# Substitutions in an antibody Fv against a Paenibacillus FeS cluster biogenesis protein

The starting design is an antibody Fv modelled against a FeS cluster biogenesis domain-containing protein from Paenibacillus. Every structure and effect on binding described here is computed rather than measured.

Target: MKLTVDPEAARWYKQELNLHEGDQLRVFVRLGGCGSVQPGLSLGIMKDESRRPGLRQEEEGLVFFMEEDQLWYLDGKELHLRYDSAQDEAFMDVY

Starting design: VH: QVQLVQSGAEVKKPGSSVKVSCKASGYDSKDYSISWVRQAPGQGLEYLGYIYPKYIFANYNEKFKGRVTITADKSTSTAYMELSSLRSEDTAVYYCAREDLSDDTDEEKEVWGQGTMVTVSS VL: DVVMTQSPLSLPVTLGQPASISCRSSQSLFNKHIGEDLNWFQQRPGQSPRRLIYKVSNLDSGVPDRFSGSGSGTDFTLKISRVEAEDVGVYYCMQSFYEPPTFGQGTKLEIK

Predicted starting complex, target first:
Amino acid sequence: MKLTVDPEAARWYKQELNLHEGDQLRVFVRLGGCGSVQPGLSLGIMKDESRRPGLRQEEEGLVFFMEEDQLWYLDGKELHLRYDSAQDEAFMDVY
Amino acid sequence: QVQLVQSGAEVKKPGSSVKVSCKASGYDSKDYSISWVRQAPGQGLEYLGYIYPKYIFANYNEKFKGRVTITADKSTSTAYMELSSLRSEDTAVYYCAREDLSDDTDEEKEVWGQGTMVTVSS
Amino acid sequence: DVVMTQSPLSLPVTLGQPASISCRSSQSLFNKHIGEDLNWFQQRPGQSPRRLIYKVSNLDSGVPDRFSGSGSGTDFTLKISRVEAEDVGVYYCMQSFYEPPTFGQGTKLEIK
Repeated sequence: MKLTVDPEAARWYKQELNLHEGDQLRVFVRLGGCGSVQPGLSLGIMKDESRRPGLRQEEEGLVFFMEEDQLWYLDGKELHLRYDSAQDEAFMDVY
Repeated sequence: QVQLVQSGAEVKKPGSSVKVSCKASGYDSKDYSISWVRQAPGQGLEYLGYIYPKYIFANYNEKFKGRVTITADKSTSTAYMELSSLRSEDTAVYYCAREDLSDDTDEEKEVWGQGTMVTVSS
Repeated sequence: DVVMTQSPLSLPVTLGQPASISCRSSQSLFNKHIGEDLNWFQQRPGQSPRRLIYKVSNLDSGVPDRFSGSGSGTDFTLKISRVEAEDVGVYYCMQSFYEPPTFGQGTKLEIK
């Protein structure tokens, strides 16, 4: 179980959310959306501060993390933040 | 058809705790969530948190962190919300809402309990 | 927290006429890979809230088709094509794209 963040995805979040060096982004489990790993649940991402991260990755001066108590959502799979150049948008890929 | 029945109204003193129950009847689904929302008198709606009983996972609005606990008992189909260190500002109607997450009909359905008035006064 | 701003806050409408309620979010609720998670609720006097619309434009079960939702990004609209007496109540938008889920301040619909 691993968190990978592509530089292009990190730059997109930095610009889109108007973030600064050292800002932290939490990947979190939310109700609804277009769930892919667990029925009725999906992943979101937002600016927040970590408390007990289980996965953590620094990229382009930002800290990306997922809290330890939410890792069950991934079902042992890898989380990869990628950039879709056609849509000009970052996305979360779980495989 | 699912119905949610909540426990009755409560009057509490500041500094005490309240535990509101929310019992589902007429249905026994494994993939559902229970959300808790409150409404102070004459005010709008405020989200407290939810529980996903399948994984015993609860998530809370940070505003209430440390004071709110959401739990579920799958054997009785009952969810609970406990709010501690009560203040007069916590006077509100507390609602539970259930959503079926595994619907095979392309329709989402959300059901609300009748509400529980909690009054905090000296 | 994401702030949801409704307009108008008070909406007197003549029976049989259309009504429109606006909801604006302080942050975009859109991602092409995730979708938008904007919901509309109705609370009739003395009753629990009832979801009308989920994911911007989908009618919940049992909701009359005179209700419709639209919008994208930061701007969303609930429309009632022909207001009926039973539509009196307060309408709330809610986003659940960011934590915590947040509601608009409400729009009170009244028959004038």

Residues are numbered sequentially along each chain. Heavy-chain Tyr50, Tyr52, Tyr55 and Phe57 form an aromatic patch against target Leu31, Gln38, Leu41, Gln70 and Trp72. Light-chain residues 31 to 33 gather around target Glu89, while light-chain Asp37 and Glu99 form salt bridges with target Arg30 and Arg26, respectively. Each step starts from the best design so far and is compared with it.

## Step 1: heavy-chain tyrosine 52 to glutamate

Glutamate at this CDR-H2 position greatly reduces predicted binding. Tyr52 rests against target Leu41 and Trp72, whereas the variant cannot be placed reliably. A charged carboxylate is probably a poor replacement for a ring on this hydrophobic surface. Tyrosine stays.

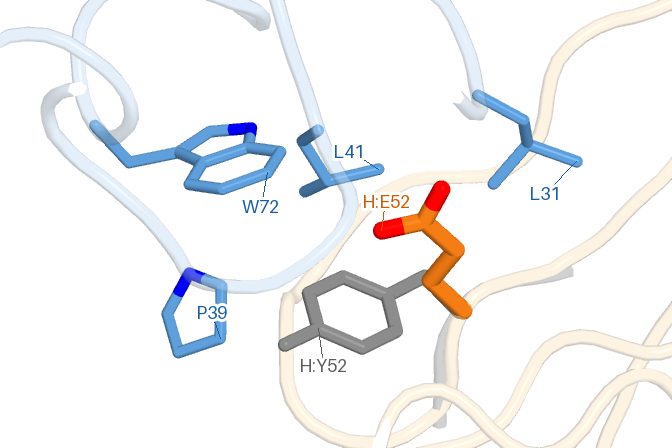
Heavy-chain tyrosine 52 (gray) to glutamate (orange), overlaid on the earlier pose, with target Leu31, Pro39, Leu41 and Trp72 in blue. In every panel, a dashed line is a polar contact in that particular model; the discussion ignores those that don't recur across predictions.

## Step 2: heavy-chain tyrosine 52 to asparagine and light-chain aspartate 37 to glutamate

Together, these substitutions sharply reduce predicted binding, and neither is kept. No dependable binding orientation emerges. Asparagine may be too small and polar for target Leu41 and Trp72, and the longer acid may misalign the salt bridge to target Arg30, but the effects cannot be separated.

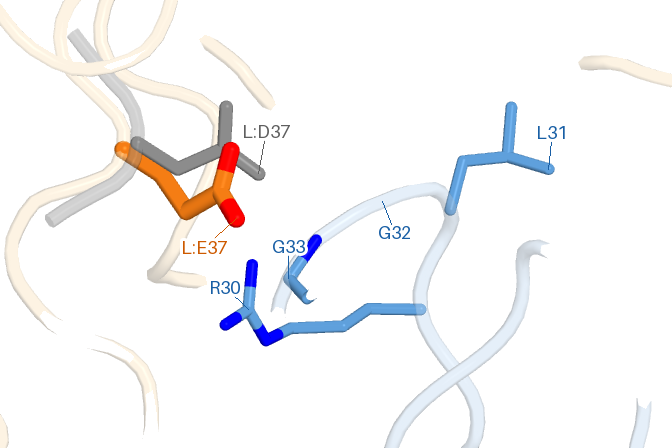
Light-chain aspartate 37 to glutamate, overlaid on the earlier pose beside target Arg30 through Gly33.

## Step 3: heavy-chain phenylalanine 57 to leucine and light-chain aspartate 37 to serine

Predicted binding is much reduced by this pair, which is dropped. Leucine removes the ring lying against target Gln70 and Trp72, and serine removes the charge paired with target Arg30. Either loss could be responsible, and the variant's placement is uncertain.

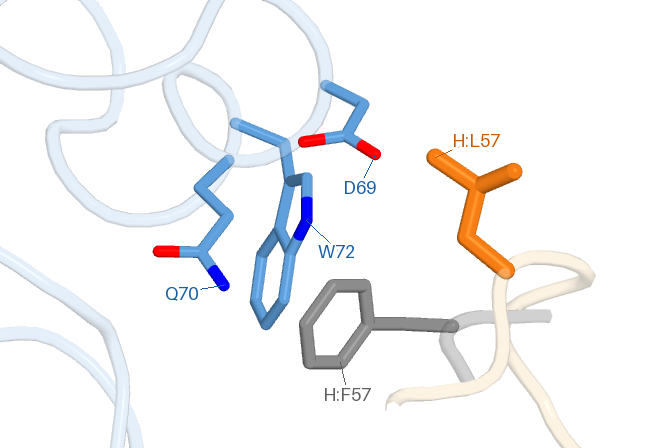
Heavy-chain phenylalanine 57 to leucine, overlaid on the earlier pose near target Asp69, Gln70 and Trp72.

## Step 4: heavy-chain tyrosine 55 to asparagine

Asparagine here in CDR-H2 leaves predicted binding essentially unchanged. Tyr55 hydrogen-bonds to target Gln38 and lies against both it and Trp72, while asparagine keeps only the Trp72 contact. The Gln38 interaction therefore seems dispensable. With no gain, tyrosine is retained.

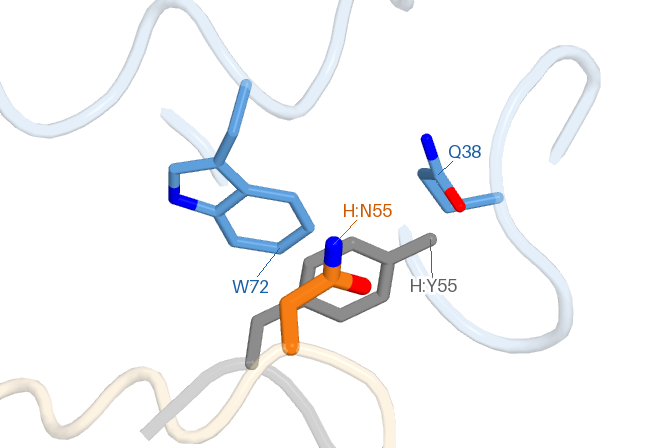
Heavy-chain tyrosine 55 to asparagine, with target Gln38 and Trp72.

## Step 5: light-chain isoleucine 34 to lysine

With lysine at this CDR-L1 position, predicted binding is improved. Isoleucine only grazes target Arg30, Gly33, Cys34, Leu43 and Met92, and lysine just brushes Cys34 and Gly35. Elsewhere, light-chain Phe30 gains packing against target Trp12, Tyr13 and Leu17, while light-chain His33 loses its packing with target Glu89. The benefit may be indirect, arising from a loop that seats Phe30 on a hydrophobic helix surface. Lysine is carried forward.

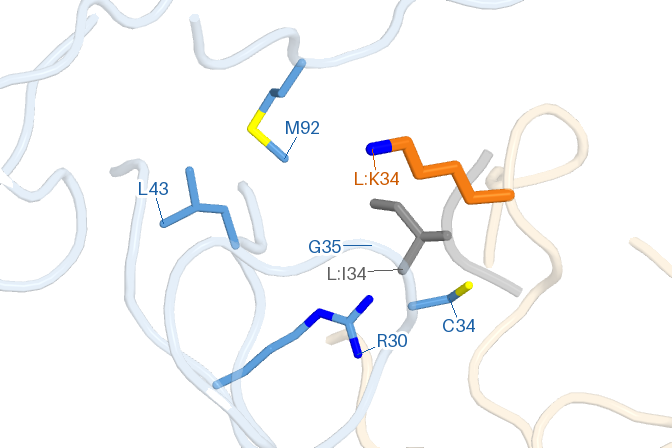
Light-chain isoleucine 34 to lysine, among target Arg30, Cys34, Gly35, Leu43 and Met92.

## Step 6: light-chain histidine 33 to arginine

Arginine at the neighboring position improves predicted binding and is kept. Histidine hydrogen-bonds to target Asp84 and, through its backbone, to Glu89. Arginine gives up that backbone bond but forms a salt bridge with Asp84 and preserves packing against target Phe91. The charge pairing plausibly explains the gain, perhaps helped by a new hydrogen bond between light-chain Ser28 and target Glu16.

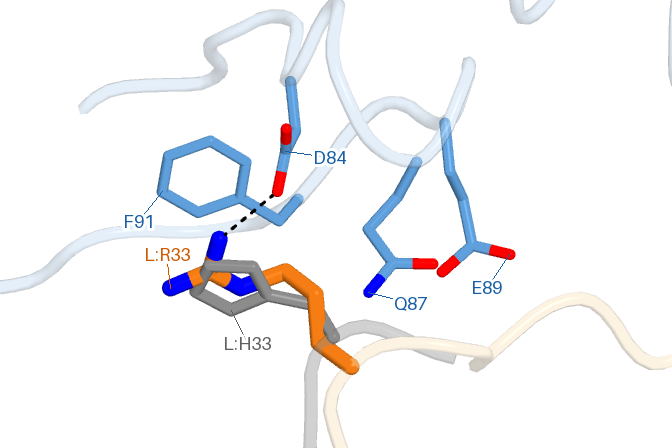
Light-chain histidine 33 to arginine, with target Asp84, Gln87, Glu89 and Phe91.

## Step 7: heavy-chain aspartate 103 to glutamate

Predicted binding is about the same when this CDR-H3 acid is lengthened. Aspartate has no consistent target contact and glutamate scarcely reaches target Pro39, suggesting a peripheral position. The best design so far stands.

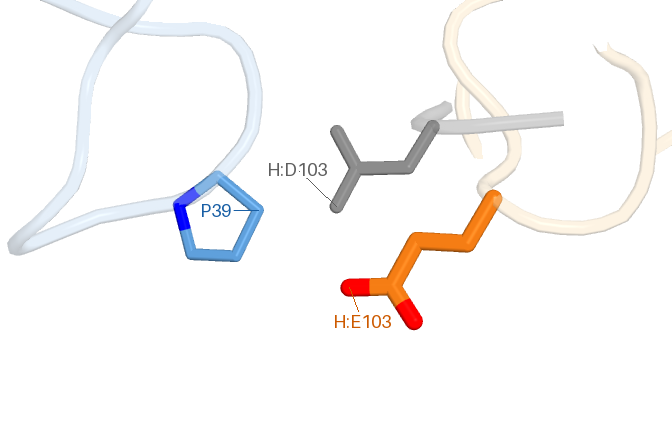
Heavy-chain aspartate 103 to glutamate, near target Pro39.

## Step 8: light-chain tyrosine 98 to phenylalanine

Removing this CDR-L3 hydroxyl reduces predicted binding, so tyrosine remains. Both rings sit against target Met46, although light-chain Lys34 loses its packing with target Cys34 in the variant. The contacts do not clearly explain the hydroxyl's value.

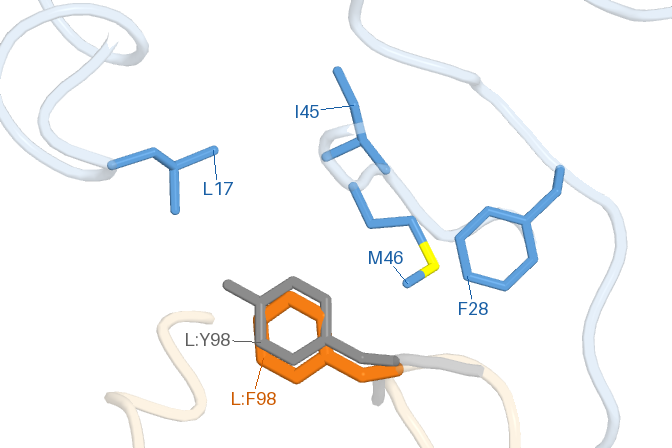
Light-chain tyrosine 98 to phenylalanine, with target Leu17, Phe28, Ile45 and Met46.

## Step 9: light-chain glutamate 99 to glutamine

Glutamine in place of this CDR-L3 acid greatly reduces predicted binding and is discarded. Glu99 pairs with target Arg26 and leans on Phe28. Glutamine contacts target Phe28 and Met46 but cannot form the salt bridge. Some heavy-chain packing and the bond from light-chain Ser28 to target Glu16 also disappear. Because the side chains are similar in size, charge is the likely difference.

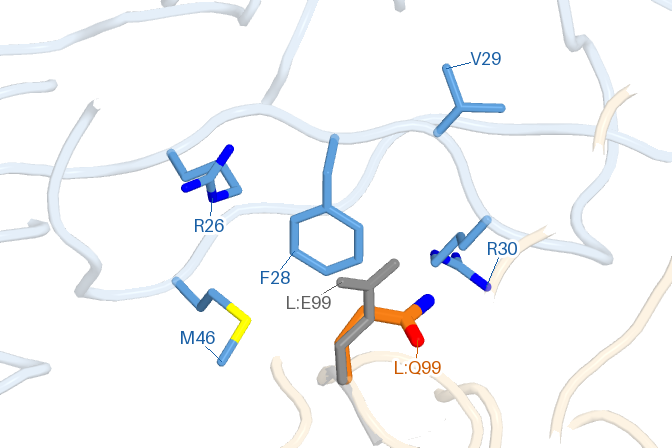
Light-chain glutamate 99 to glutamine, with target Arg26, Phe28 and Met46.

## Step 10: light-chain glutamate 99 to tyrosine

Predicted binding is also strongly reduced with tyrosine. The variant has no trustworthy pose, but the result fits the same inference: a neutral side chain cannot replace the salt bridge to target Arg26. Glutamate stays.

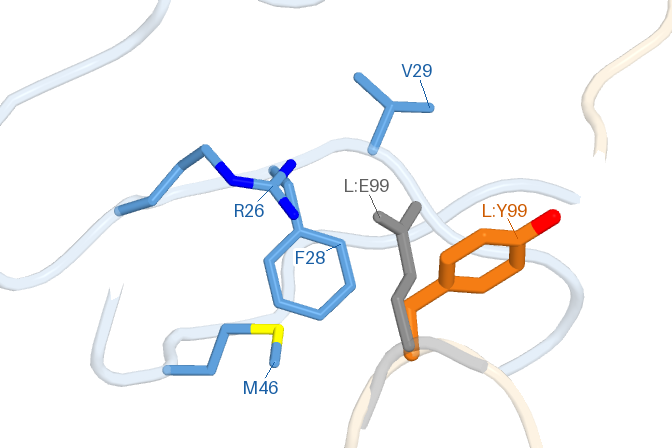
Light-chain glutamate 99 to tyrosine, overlaid on the earlier pose beside target Arg26, Phe28 and Met46.

## Step 11: heavy-chain serine 35 to isoleucine

Isoleucine at this CDR-H1 position brings a large reduction in predicted binding. It packs against target Leu31, which serine only skims. However, heavy-chain Ser33, Tyr52 and Tyr55 lose packing with target Leu31, Gly40 and Leu41, respectively. The added bulk probably shifts the interface, and new contacts, including heavy-chain Tyr52 with target Trp72, do not compensate. Serine is retained.

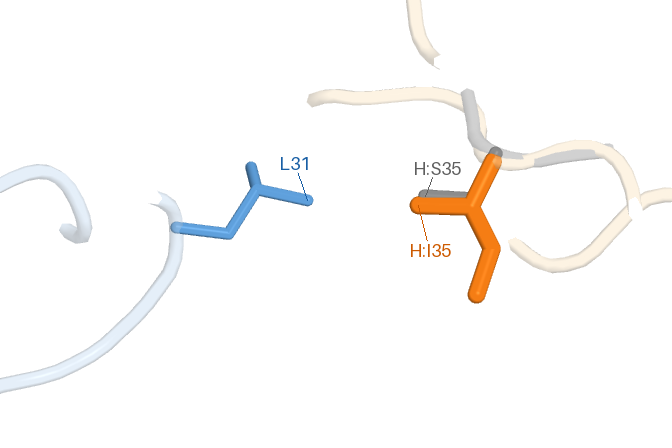
Heavy-chain serine 35 to isoleucine near target Leu31, with the earlier binder overlaid on the new pose.

## Step 12: light-chain arginine 33 to serine

Shortening this side chain to serine reduces predicted binding severely. Serine hydrogen-bonds to target Glu89 but lacks arginine's salt bridge with Asp84 and contact with Phe91. Heavy-chain packing around target Leu31, Gly40 and Leu41 also recedes. Reach and positive charge both appear useful, and arginine remains.

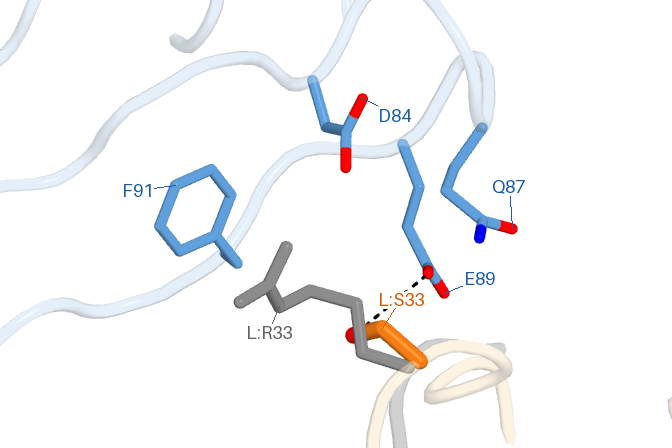
Light-chain arginine 33 to serine, with target Asp84, Glu89 and Phe91.

## Step 13: light-chain asparagine 31 to histidine

Predicted binding is greatly reduced by histidine here in CDR-L1, and asparagine is kept. Asparagine bonds to target Glu89 through its backbone, histidine through its side chain. Light-chain Gln27 loses its packing with target Leu17, and light-chain Ser28 its bond to Glu16, suggesting that the larger ring unsettles the loop.

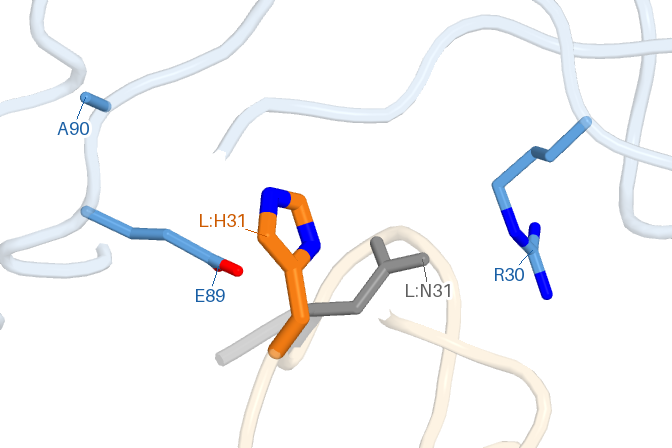
Light-chain asparagine 31 to histidine, with target Arg30, Glu89 and Ala90.

## Step 14: heavy-chain aspartate 103 to glutamate and light-chain phenylalanine 97 to tyrosine

This pair improves predicted binding, and both substitutions are carried forward. Light-chain Tyr97, in CDR-L3, keeps phenylalanine's contact with target Arg30, adds packing against Gly44 and hydrogen-bonds to the Ile45 backbone. Heavy-chain Tyr50 also gains a bond to the target Leu31 backbone. Neither acid at heavy-chain 103 holds a steady contact, and glutamate alone is neutral in step 7, so tyrosine probably supplies the gain, though it is not tested alone.

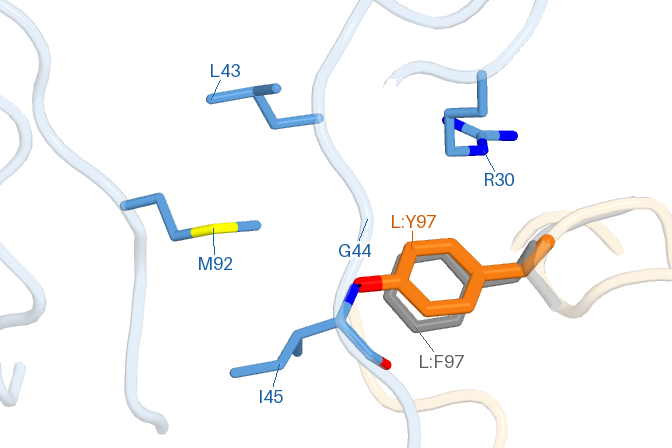
Light-chain phenylalanine 97 to tyrosine, with target Arg30, Gly44 and Ile45.

## Step 15: heavy-chain serine 33 to valine

Valine at this CDR-H1 position sharply reduces predicted binding and is not kept. Serine sits against target Leu31, whereas valine meets Leu41. Heavy-chain Tyr50 and Tyr52 lose their bonds to the target backbone at Leu31 and Pro39, and heavy-chain Phe57 leaves Leu41. The branched side chain may crowd the aromatic patch.

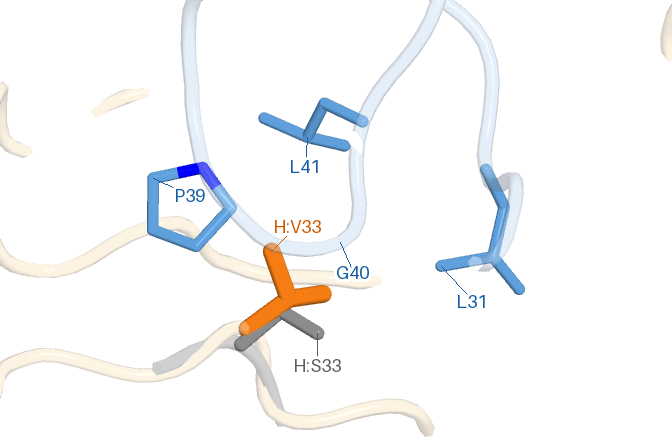
Heavy-chain serine 33 to valine near target Leu31, Pro39 and Leu41, with the earlier binder overlaid on the new pose.

## What the predictions favor

The best design overall comes from step 14, with predicted binding greatly improved over the start and a confidently modelled interface. It carries light-chain Arg33, Lys34 and Tyr97, and heavy-chain Glu103.

Final design: VH: QVQLVQSGAEVKKPGSSVKVSCKASGYDSKDYSISWVRQAPGQGLEYLGYIYPKYIFANYNEKFKGRVTITADKSTSTAYMELSSLRSEDTAVYYCAREDLSEDTDEEKEVWGQGTMVTVSS VL: DVVMTQSPLSLPVTLGQPASISCRSSQSLFNKRKGEDLNWFQQRPGQSPRRLIYKVSNLDSGVPDRFSGSGSGTDFTLKISRVEAEDVGVYYCMQSYYEPPTFGQGTKLEIK

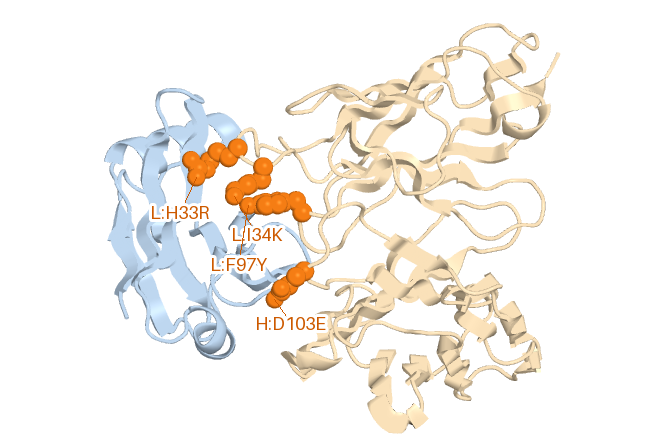
The final complex, with the target pale blue, the binder pale orange and side chains that differ from the start as orange spheres.

On the light chain, the predictions favor complementary charges: Arg33 facing target Asp84, Glu99 facing target Arg26, and probably Asp37 facing target Arg30, although Asp37 is never varied alone. They also prefer tyrosines at light-chain 97 and 98, and a CDR-L1 with Asn31 and Lys34 that lays Phe30 against the target helix.

On the heavy chain, they favor an aromatic patch, notably Tyr52, over target Leu31, Leu41 and Trp72, with small serines at heavy-chain 33 and 35. Heavy-chain 55 and 103 tolerate the substitutions tried. The changes to avoid are branched bulk at those serines, short polar or acidic replacements for heavy-chain Tyr52, histidine at light-chain 31, and neutral side chains in place of the salt bridges.